Biochemist: A tryptophan sits in one helix of this site on the ribonuclease VapC from Clostridia, with leucines and several arginines around it.

The target sequence is MKIFVDTGAFYALIDRDDPYHLSARKCWSEILAGEDLLVLTNYIVSESYTLLRYRLSFQVAADFIDRLEASASRGRTLVVSGGKEYERRAREILLDFQEQDLSYTDGISLAVIEILHIPRVFSYDRHFSLAGVKVVPGRGQ

The starting design, a 71-residue minibinder, is MTEEELLEEQKKLFPKFVPNRLQKFIEYLAEKEEEGDEEALSEEGYEKALQNAKDDIKLVYDLMFSIFEDQ

The predicted pose of the binder on its target:
């Protein structure tokens, strides 16, 4: 099965001071113990690196990239590079939900979840409910 | 939940991953036997596949216990 992971989930997982840190580690451990394929986009890689670099340190941000590469090289993580199909669908999603505060990265994420039929999302962002898929962790979000 | 409670949960979860990954390794060998892939079933091919399974287990361990900032 596939699970999409967004920037907020990675940040909460990595920053020990994040109010969701322990929740994120629990969710992450449950995902890793299963056989789920982790899915994210190149936009999320860029966004996550930048946030980690700015708020924490170069070493933390570099380590995150190294761990993503190790996971991808072993087939446990799929980093979806953009593409015209995803970009076109994302623009349609952004138009359909123009009243929502969706970022371009959100639009791409929702397009990837739809096209790849991803049944679950690890995120703390309420916008992923728009995809009609299970958002984990579920409680208190 | 406390950090100690989380660590105890992780210690229960990680050992469940190991048997599942080893089962995939066994299934891989069975598939290669059915395909008649003599190179994959050679001593060298077996050792490479086993090392690959070990590397997958180490990846999950490192991700589960070491991804966060060490303070």
């Amino acid at each position: 099965m596939k699970i999409f992971v967004d920037t907020g989930a990675f940040y909460a997982l990595i920053d020990r001071d994040d109010p969701y840190h322990l929740s994120a580690r629990k969710c992450w451990s449950e995902i890793l113990a299963g056989e789920d394929l982790l899915v994210l986009t190149n936009y999320i890689v860029s966004e996550s690196y930048t946030l980690l670099r700015y708020r924490l340190s170069f070493q933390v941000a570099a380590d995150f990239i190294d761990r993503l590469e190790a996971s991808a090289s072993r087939g446990r993580t799929l980093v979806v590079s953009g593409g015209k199909e995803y970009e076109r669908r994302a623009r349609e999603i952004l138009l359909d939900f123009q009243e929502q505060d969706l970022s371009y990265t959100d639009g791409i994420s929702l397009a990837v979840i739809e096209i790849l039929h991803i049944p679950r999302v690890f995120s703390y962002d309420r916008h992923f409910s728009l995809a009609g898929v299970k958002v984990v962790p579920g409680r208190g979000q | 939940m406390t950090e100690e409670e989380l660590l105890e949960e992780q210690k229960k979860l990680f050992p469940k991953f190991v048997p599942n990954r080893l089962q995939k390794f066994i299934e891989y060998l069975a598939e290669k036997e059915e395909e008649g892939d003599e190179e994959a079933l050679s001593e060298e091919g077996y050792e490479k596949a086993l090392q690959n399974a070990k590397d997958d287990i180490k990846l999950v361990y490192d991700l589960m216990f070491s991804i966060f900032e060490d303070q």

Structural biologist: Every structure and outcome here is computed, not measured. The binder presents two helices and a tail, and each mutant is compared with the running best, initially the starting design.

Biochemist: What happens with Phe17→Leu and Asp56→Glu?

Structural biologist: The mutant underperforms badly in silico, with no reliable pose. In the starting design, Phe17 on the first helix rests against target Ala33, and Asp56 on the second forms a salt bridge with target Arg74. Either replacement could be responsible.

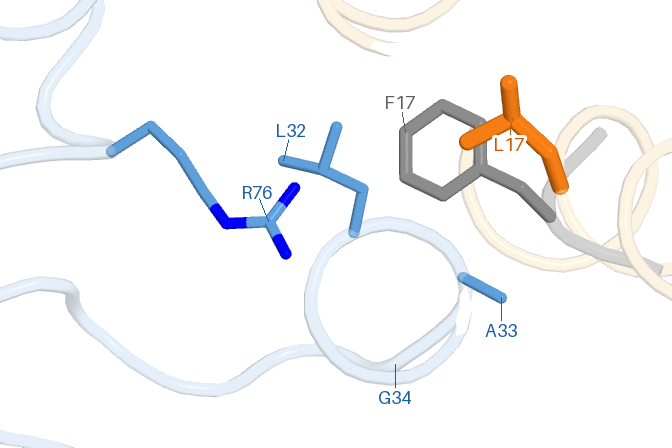
Phe17→Leu near target Leu32, Ala33 and Arg76, with the old side chain gray, the new one orange and target residues blue. These views use one predicted model apiece and draw its polar contacts as dashes; the text follows the consensus of the predictions, so the two can differ.

Biochemist: And Asp55→Glu with Leu63→Lys?

Structural biologist: This also underperforms heavily in silico, and its placement is uncertain. Both sit on the second helix, Asp55 against target Arg74 and Leu63 against target Trp28, Leu32 and Arg67. A positive charge probably suits that greasy, arginine-flanked patch poorly, though the lysine isn't tested alone.

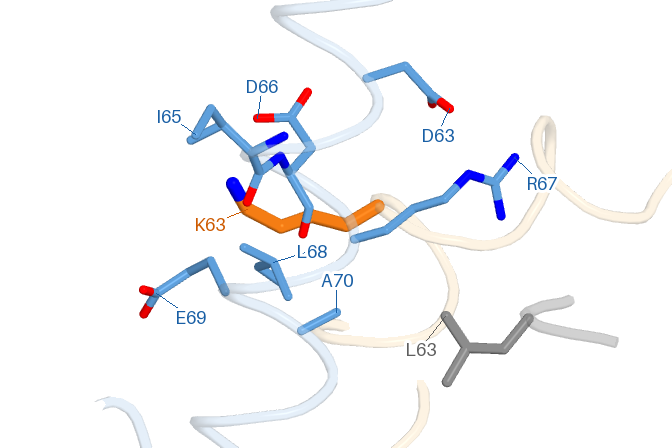
Leu63→Lys, laid onto the earlier pose, near target Asp66, Arg67 and Ala70.

Biochemist: What about Ala53→Val?

Structural biologist: It performs about the same in silico and isn't kept. Neither side chain at this second-helix position makes lasting contact with the target.

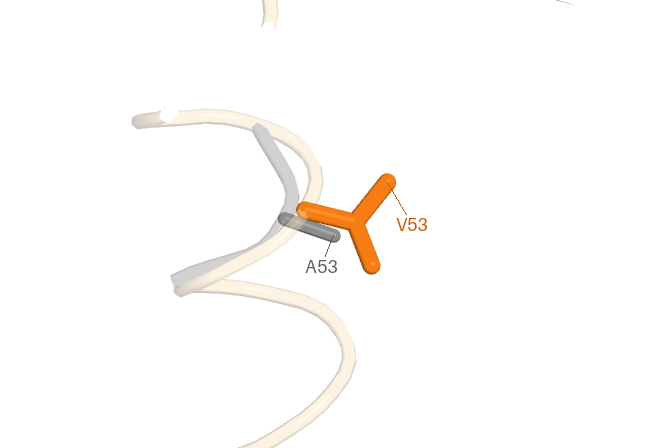
Ala53→Val, with no target residue close enough to draw.

Biochemist: Asn20→Lys together with Lys54→Leu?

Structural biologist: That pair outperforms the running best in silico and is carried forward. Asn20, on the first helix, only grazes target Ala33 and Glu35, whereas the longer lysine hydrogen-bonds to the Ala33 backbone. Position 54 stays clear of the target, so the lysine is the likelier contributor, without being isolated.

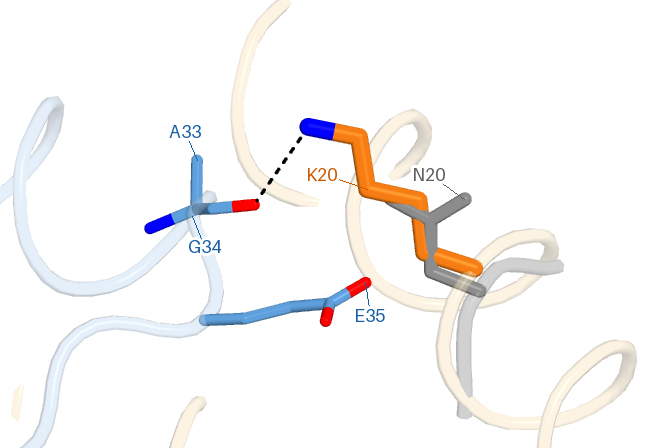
Asn20→Lys beside target Ala33, Gly34 and Glu35.

Biochemist: How do Asp55→Glu and Met64→Asp fare?

Structural biologist: They underperform by a wide margin in silico, leaving no trustworthy pose. Met64, on the second helix, lies against target Ser29 and Leu32, where a carboxylate would probably be costly to bury. But the other replacement may disturb Asp55's salt bridge to target Arg74.

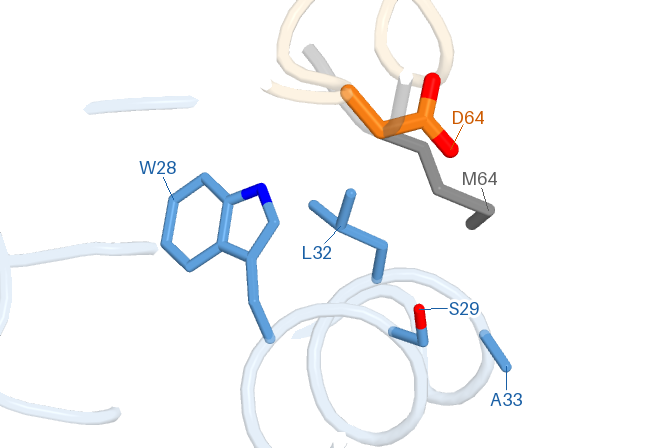
Met64→Asp near target Trp28, Ser29 and Leu32.

Biochemist: What does Phe68→Tyr do?

Structural biologist: It outperforms the running best in silico and takes its place. This tail ring still meets target Ile14, His21 and Arg25, and trades target Leu13 for Arg16. A hydroxyl may suit those polar neighbours. Elsewhere, binder Glu9 and Asp62 gain salt bridges to target Lys26 and Arg67, respectively.

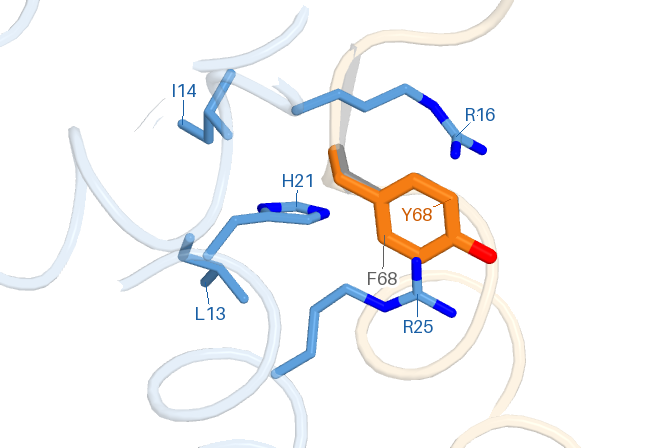
Phe68→Tyr among target Leu13, Ile14, Arg16, His21 and Arg25.

Biochemist: And Leu63→Phe?

Structural biologist: In silico, it underperforms severely. The ring keeps leucine's contacts with target Trp28, Leu32 and Arg67 and adds Ser71, but both new salt bridges disappear. I infer that the extra bulk shifts how the binder sits.

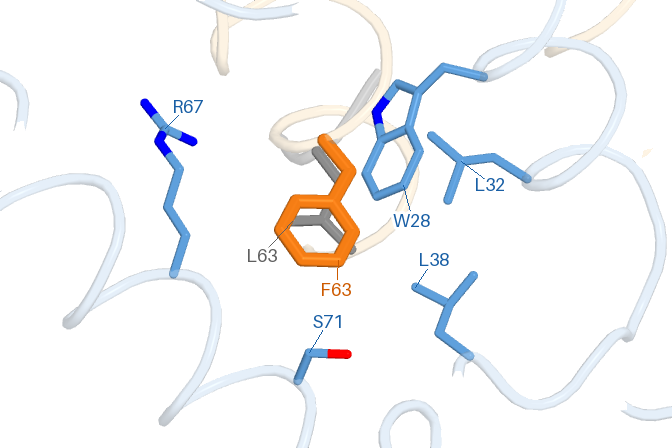
Leu63→Phe near target Trp28, Leu32, Arg67 and Ser71.

Biochemist: What about Pro19→Glu with the reversal Tyr68→Phe?

Structural biologist: The combination outperforms in silico and becomes the running best. The restored phenylalanine keeps target Ile14, but exchanges Arg16, His21 and Arg25 for Leu13 and Arg67. Position 19 makes no lasting target contact. Since tyrosine did better on its own, removing a proline from the first helix may be what helps; the contacts don't settle it.

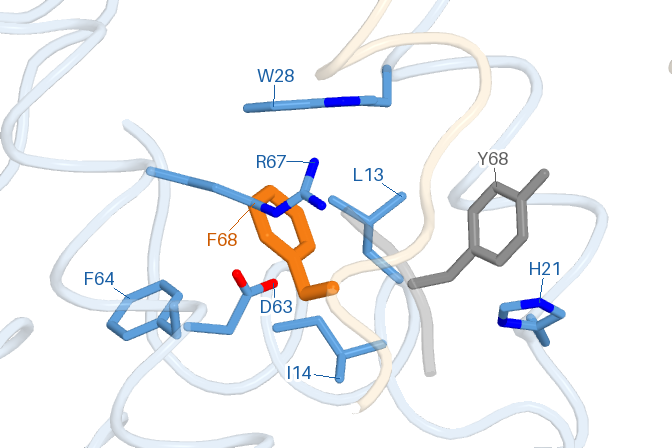
Tyr68→Phe near target Leu13, Ile14 and Arg67.

Biochemist: Leu6→Phe and Leu13→Ala in the binder?

Structural biologist: They underperform sharply in silico. Both lie on the first helix. Phe6 retains target Arg25 and Lys26, but shortening residue 13 gives up target Glu30 and Ala33, leaving only Ser29. The lost packing and the added bulk could both matter.

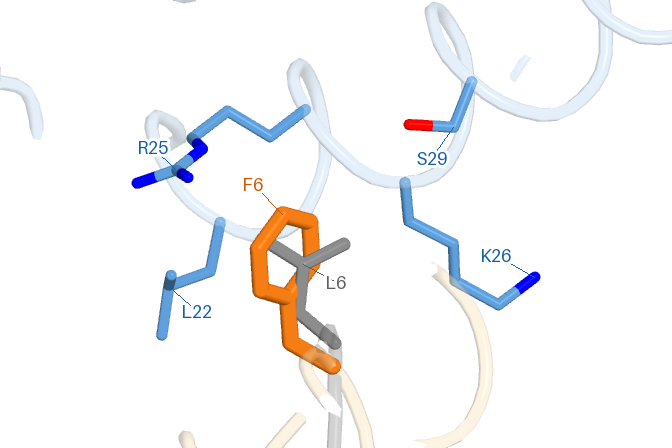
Leu6→Phe near target Leu22, Arg25 and Lys26.

Biochemist: Does Met1→Asp change anything?

Structural biologist: It comes out roughly level in silico, so methionine stays. The contact moves from target Lys26 to Leu22, and the chain's end seems tolerant.

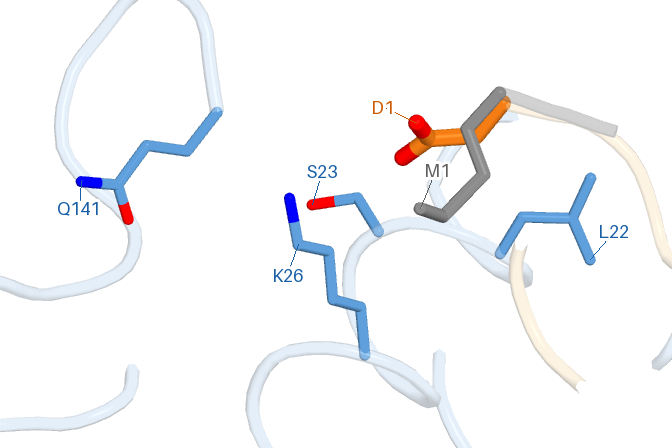
Met1→Asp near target Leu22 and Lys26.

Biochemist: How about Glu3→Ala with Leu59→Ile?

Structural biologist: This mutant underperforms in silico, plainly though not drastically. Ala3, on the first helix, mostly loses touch with target Leu22. On the second, Leu59 spans target Ala70, Ser71, Arg74 and Arg76, while isoleucine reaches only Ala70 and Arg74. Branching nearer the backbone may fit less well, but both replacements shed contact.

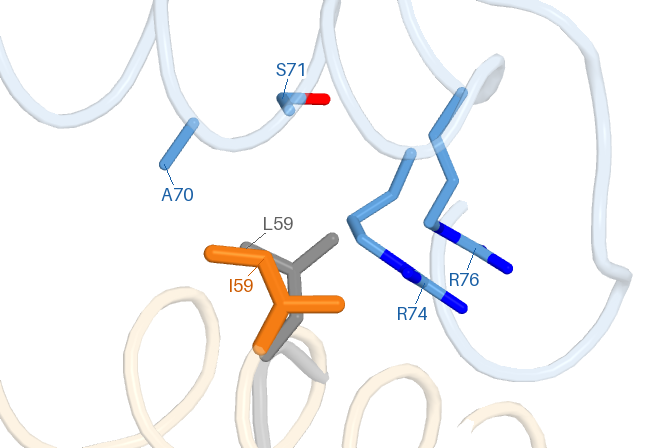
Leu59→Ile beside target Ala70, Ser71, Arg74 and Arg76.

Biochemist: And Leu63→Ile with Phe68→Arg?

Structural biologist: Together they underperform greatly in silico. Ile63 loses target Arg67 and the backbone hydrogen bond to Trp28. Arg68 leaves target Leu13 and Ile14 and merely brushes Arg67, plausibly because a positive charge suits neither hydrophobic residues nor another arginine.

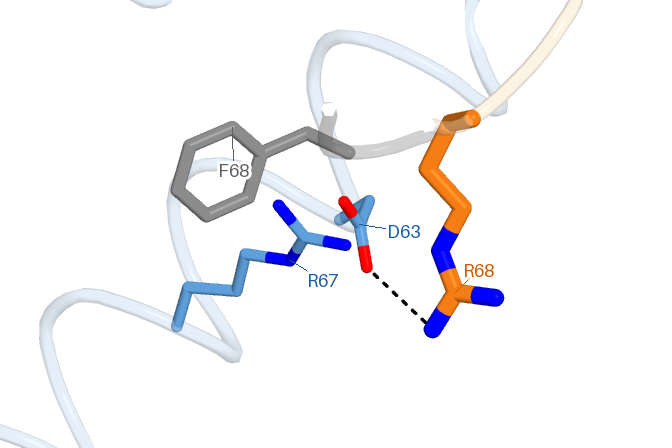
Phe68→Arg near target Asp63 and Arg67, with the old binder laid onto the new pose.

Biochemist: What comes of Lys20→Arg and Lys58→Asp?

Structural biologist: The mutant outperforms the running best in silico, and both replacements are kept. Arg20 retains the hydrogen bond to the backbone of target Ala33, adds one to that of Gly34, and forms a salt bridge with Glu35, as binder Lys24 now does too. Arginine's broad, charged tip can serve several acceptors at once. Position 58 has no lasting target contact, though its charge reversal might contribute.

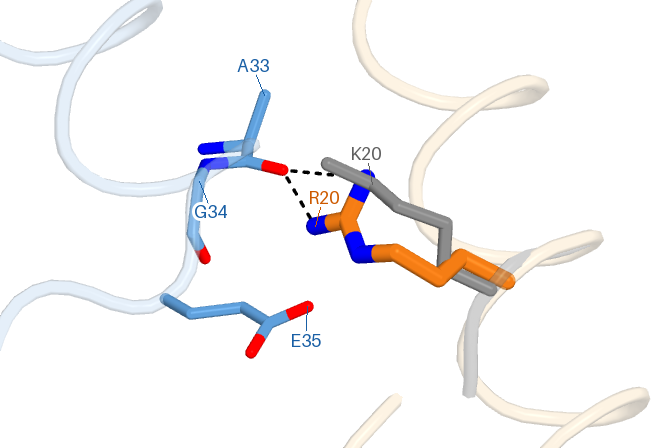
Lys20→Arg beside target Ala33, Gly34 and Glu35.

Biochemist: Asp56→Glu with Asp62→Tyr?

Structural biologist: That underperforms heavily in silico. The longer Glu56 switches its salt bridge from target Arg74 to Arg76 and approaches the like charge of target Glu35. Tyr62, further along the second helix, touches target Arg67 but cannot keep aspartate's salt bridge to it.

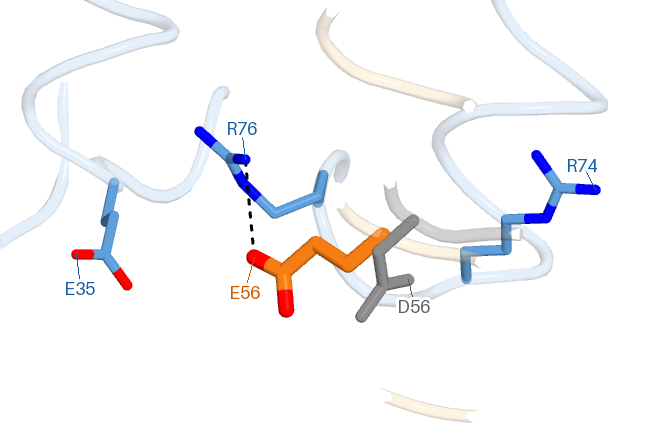
Asp56→Glu near target Glu35, Arg74 and Arg76.

Biochemist: And Leu6→Tyr alone?

Structural biologist: By itself it underperforms badly in silico. The ring keeps target Lys26 but trades Arg25 for Leu22, while binder Phe68 loses target Arg16. Taken with the phenylalanine mutant, this suggests an aromatic ring is too bulky here.

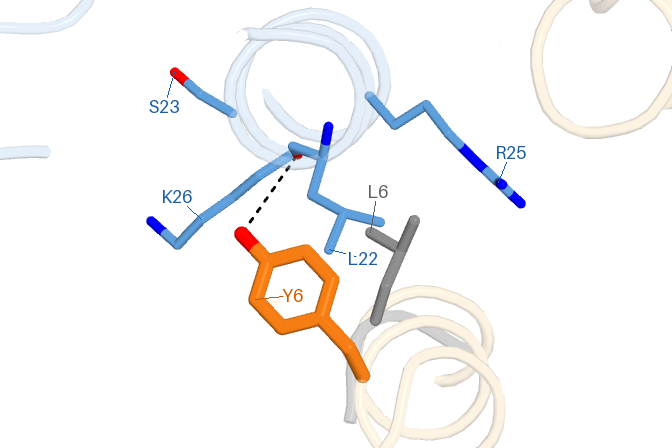
Leu6→Tyr near target Leu22, Arg25 and Lys26.

Biochemist: What about Lys24→Pro and Leu59→Phe?

Structural biologist: The pair underperforms by a long way in silico. Proline removes the salt bridge to target Glu35 and may distort the first helix. Phe59 keeps leucine's partners, but nearby binder Asn52 loses its hydrogen bonds to target Arg74.

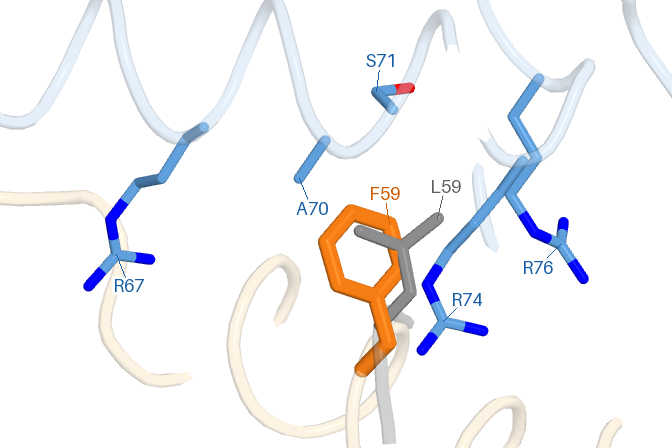
Leu59→Phe beside target Ala70, Ser71, Arg74 and Arg76.

Biochemist: Leu59→Asn with Glu69→Asp?

Structural biologist: In silico, this underperforms severely. Polar Asn59 hydrogen-bonds to target Arg76 but gives up Ala70 and Ser71. In the tail, the shorter Asp69 keeps its backbone hydrogen bond with target Ile14, yet loses the one to Arg16 and no longer reaches target Leu56 and Val60. Both positions lose nonpolar contact, which may explain it.

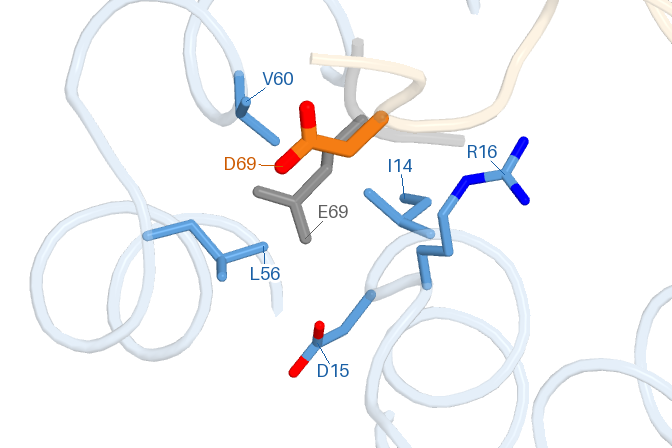
Glu69→Asp near target Ile14, Arg16, Leu56 and Val60.

Biochemist: How do Gln10→Ala and Asp56→Ser do?

Structural biologist: They underperform greatly in silico. Alanine cannot make Gln10's hydrogen bond from the first helix to target Ser29, and serine loses the salt bridge to target Arg74. Binder Arg20 also lets go of target Glu35, so the damage is hard to apportion.

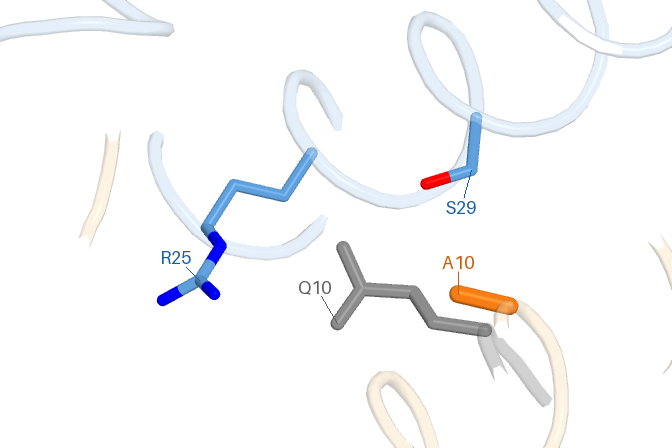
Gln10→Ala near target Arg25 and Ser29.

Biochemist: And Phe17→Leu with Phe68→Leu?

Structural biologist: The mutant underperforms sharply in silico. Leu17 settles against target Ala33, which Phe17 only skims in the running best. Phe68 there meets target Ile14, Arg16, His21 and Arg25, but Leu68 keeps only Arg25, and binder Ile67 loses target Trp28. The tail probably needs a ring, though neither replacement is isolated.

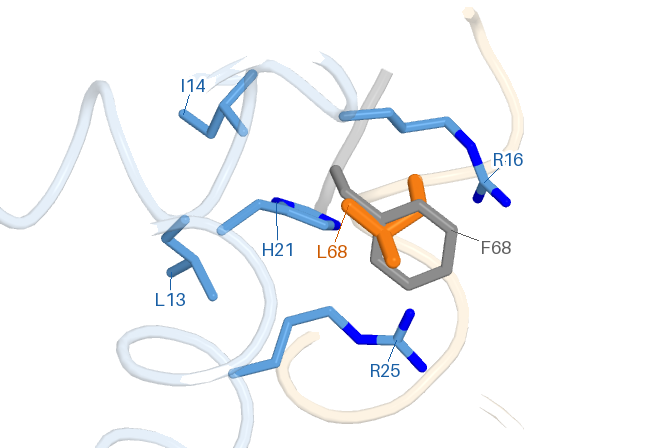
Phe68→Leu among target Ile14, Arg16, His21 and Arg25.

Biochemist: Which design comes out best overall?

Structural biologist: The one carrying Pro19→Glu, Asn20→Arg, Lys54→Leu and Lys58→Asp. It far outperforms the starting design in silico, with a confidently predicted interface.

Its sequence is MTEEELLEEQKKLFPKFVERRLQKFIEYLAEKEEEGDEEALSEEGYEKALQNALDDIDLVYDLMFSIFEDQ

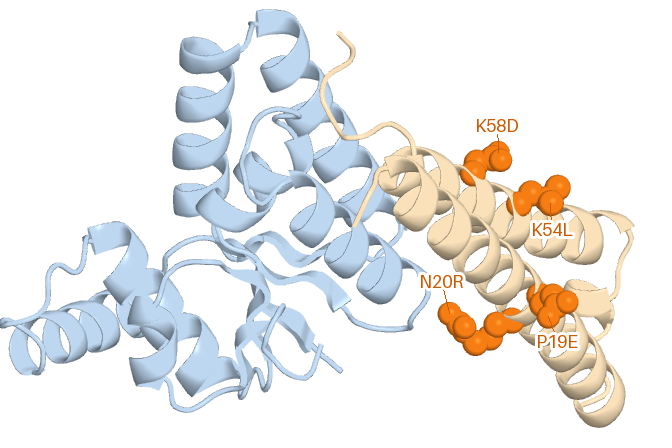
The final complex, with the target pale blue, the binder pale orange and side chains that differ from the start as orange spheres.

Biochemist: So what does this target want from a binder?

Structural biologist: The predictions favor a hydrophobic centre, with binder Leu63, Met64 and Ile67 covering target Trp28 and Leu32. Leucine suits binder positions 6, 13 and 59, and an aromatic ring suits 68, beside target Ile14 and His21.

Around that, they favor complementary polar groups: binder Arg20 and Lys24 at target Glu35, aspartates 55 and 56 at target Arg74, and Asp62 at target Arg67. Binder Gln10 hydrogen-bonds to target Ser29, and the backbone of binder Glu69 pairs with target Ile14.

They argue most directly against aromatic bulk at binder positions 6 and 63. From paired replacements, and so less certainly, they also argue against charge at 63, 64 or 68, proline at 24, shortening residues 10, 13 or 69, and altering Leu59 or the aspartates facing the target's arginines.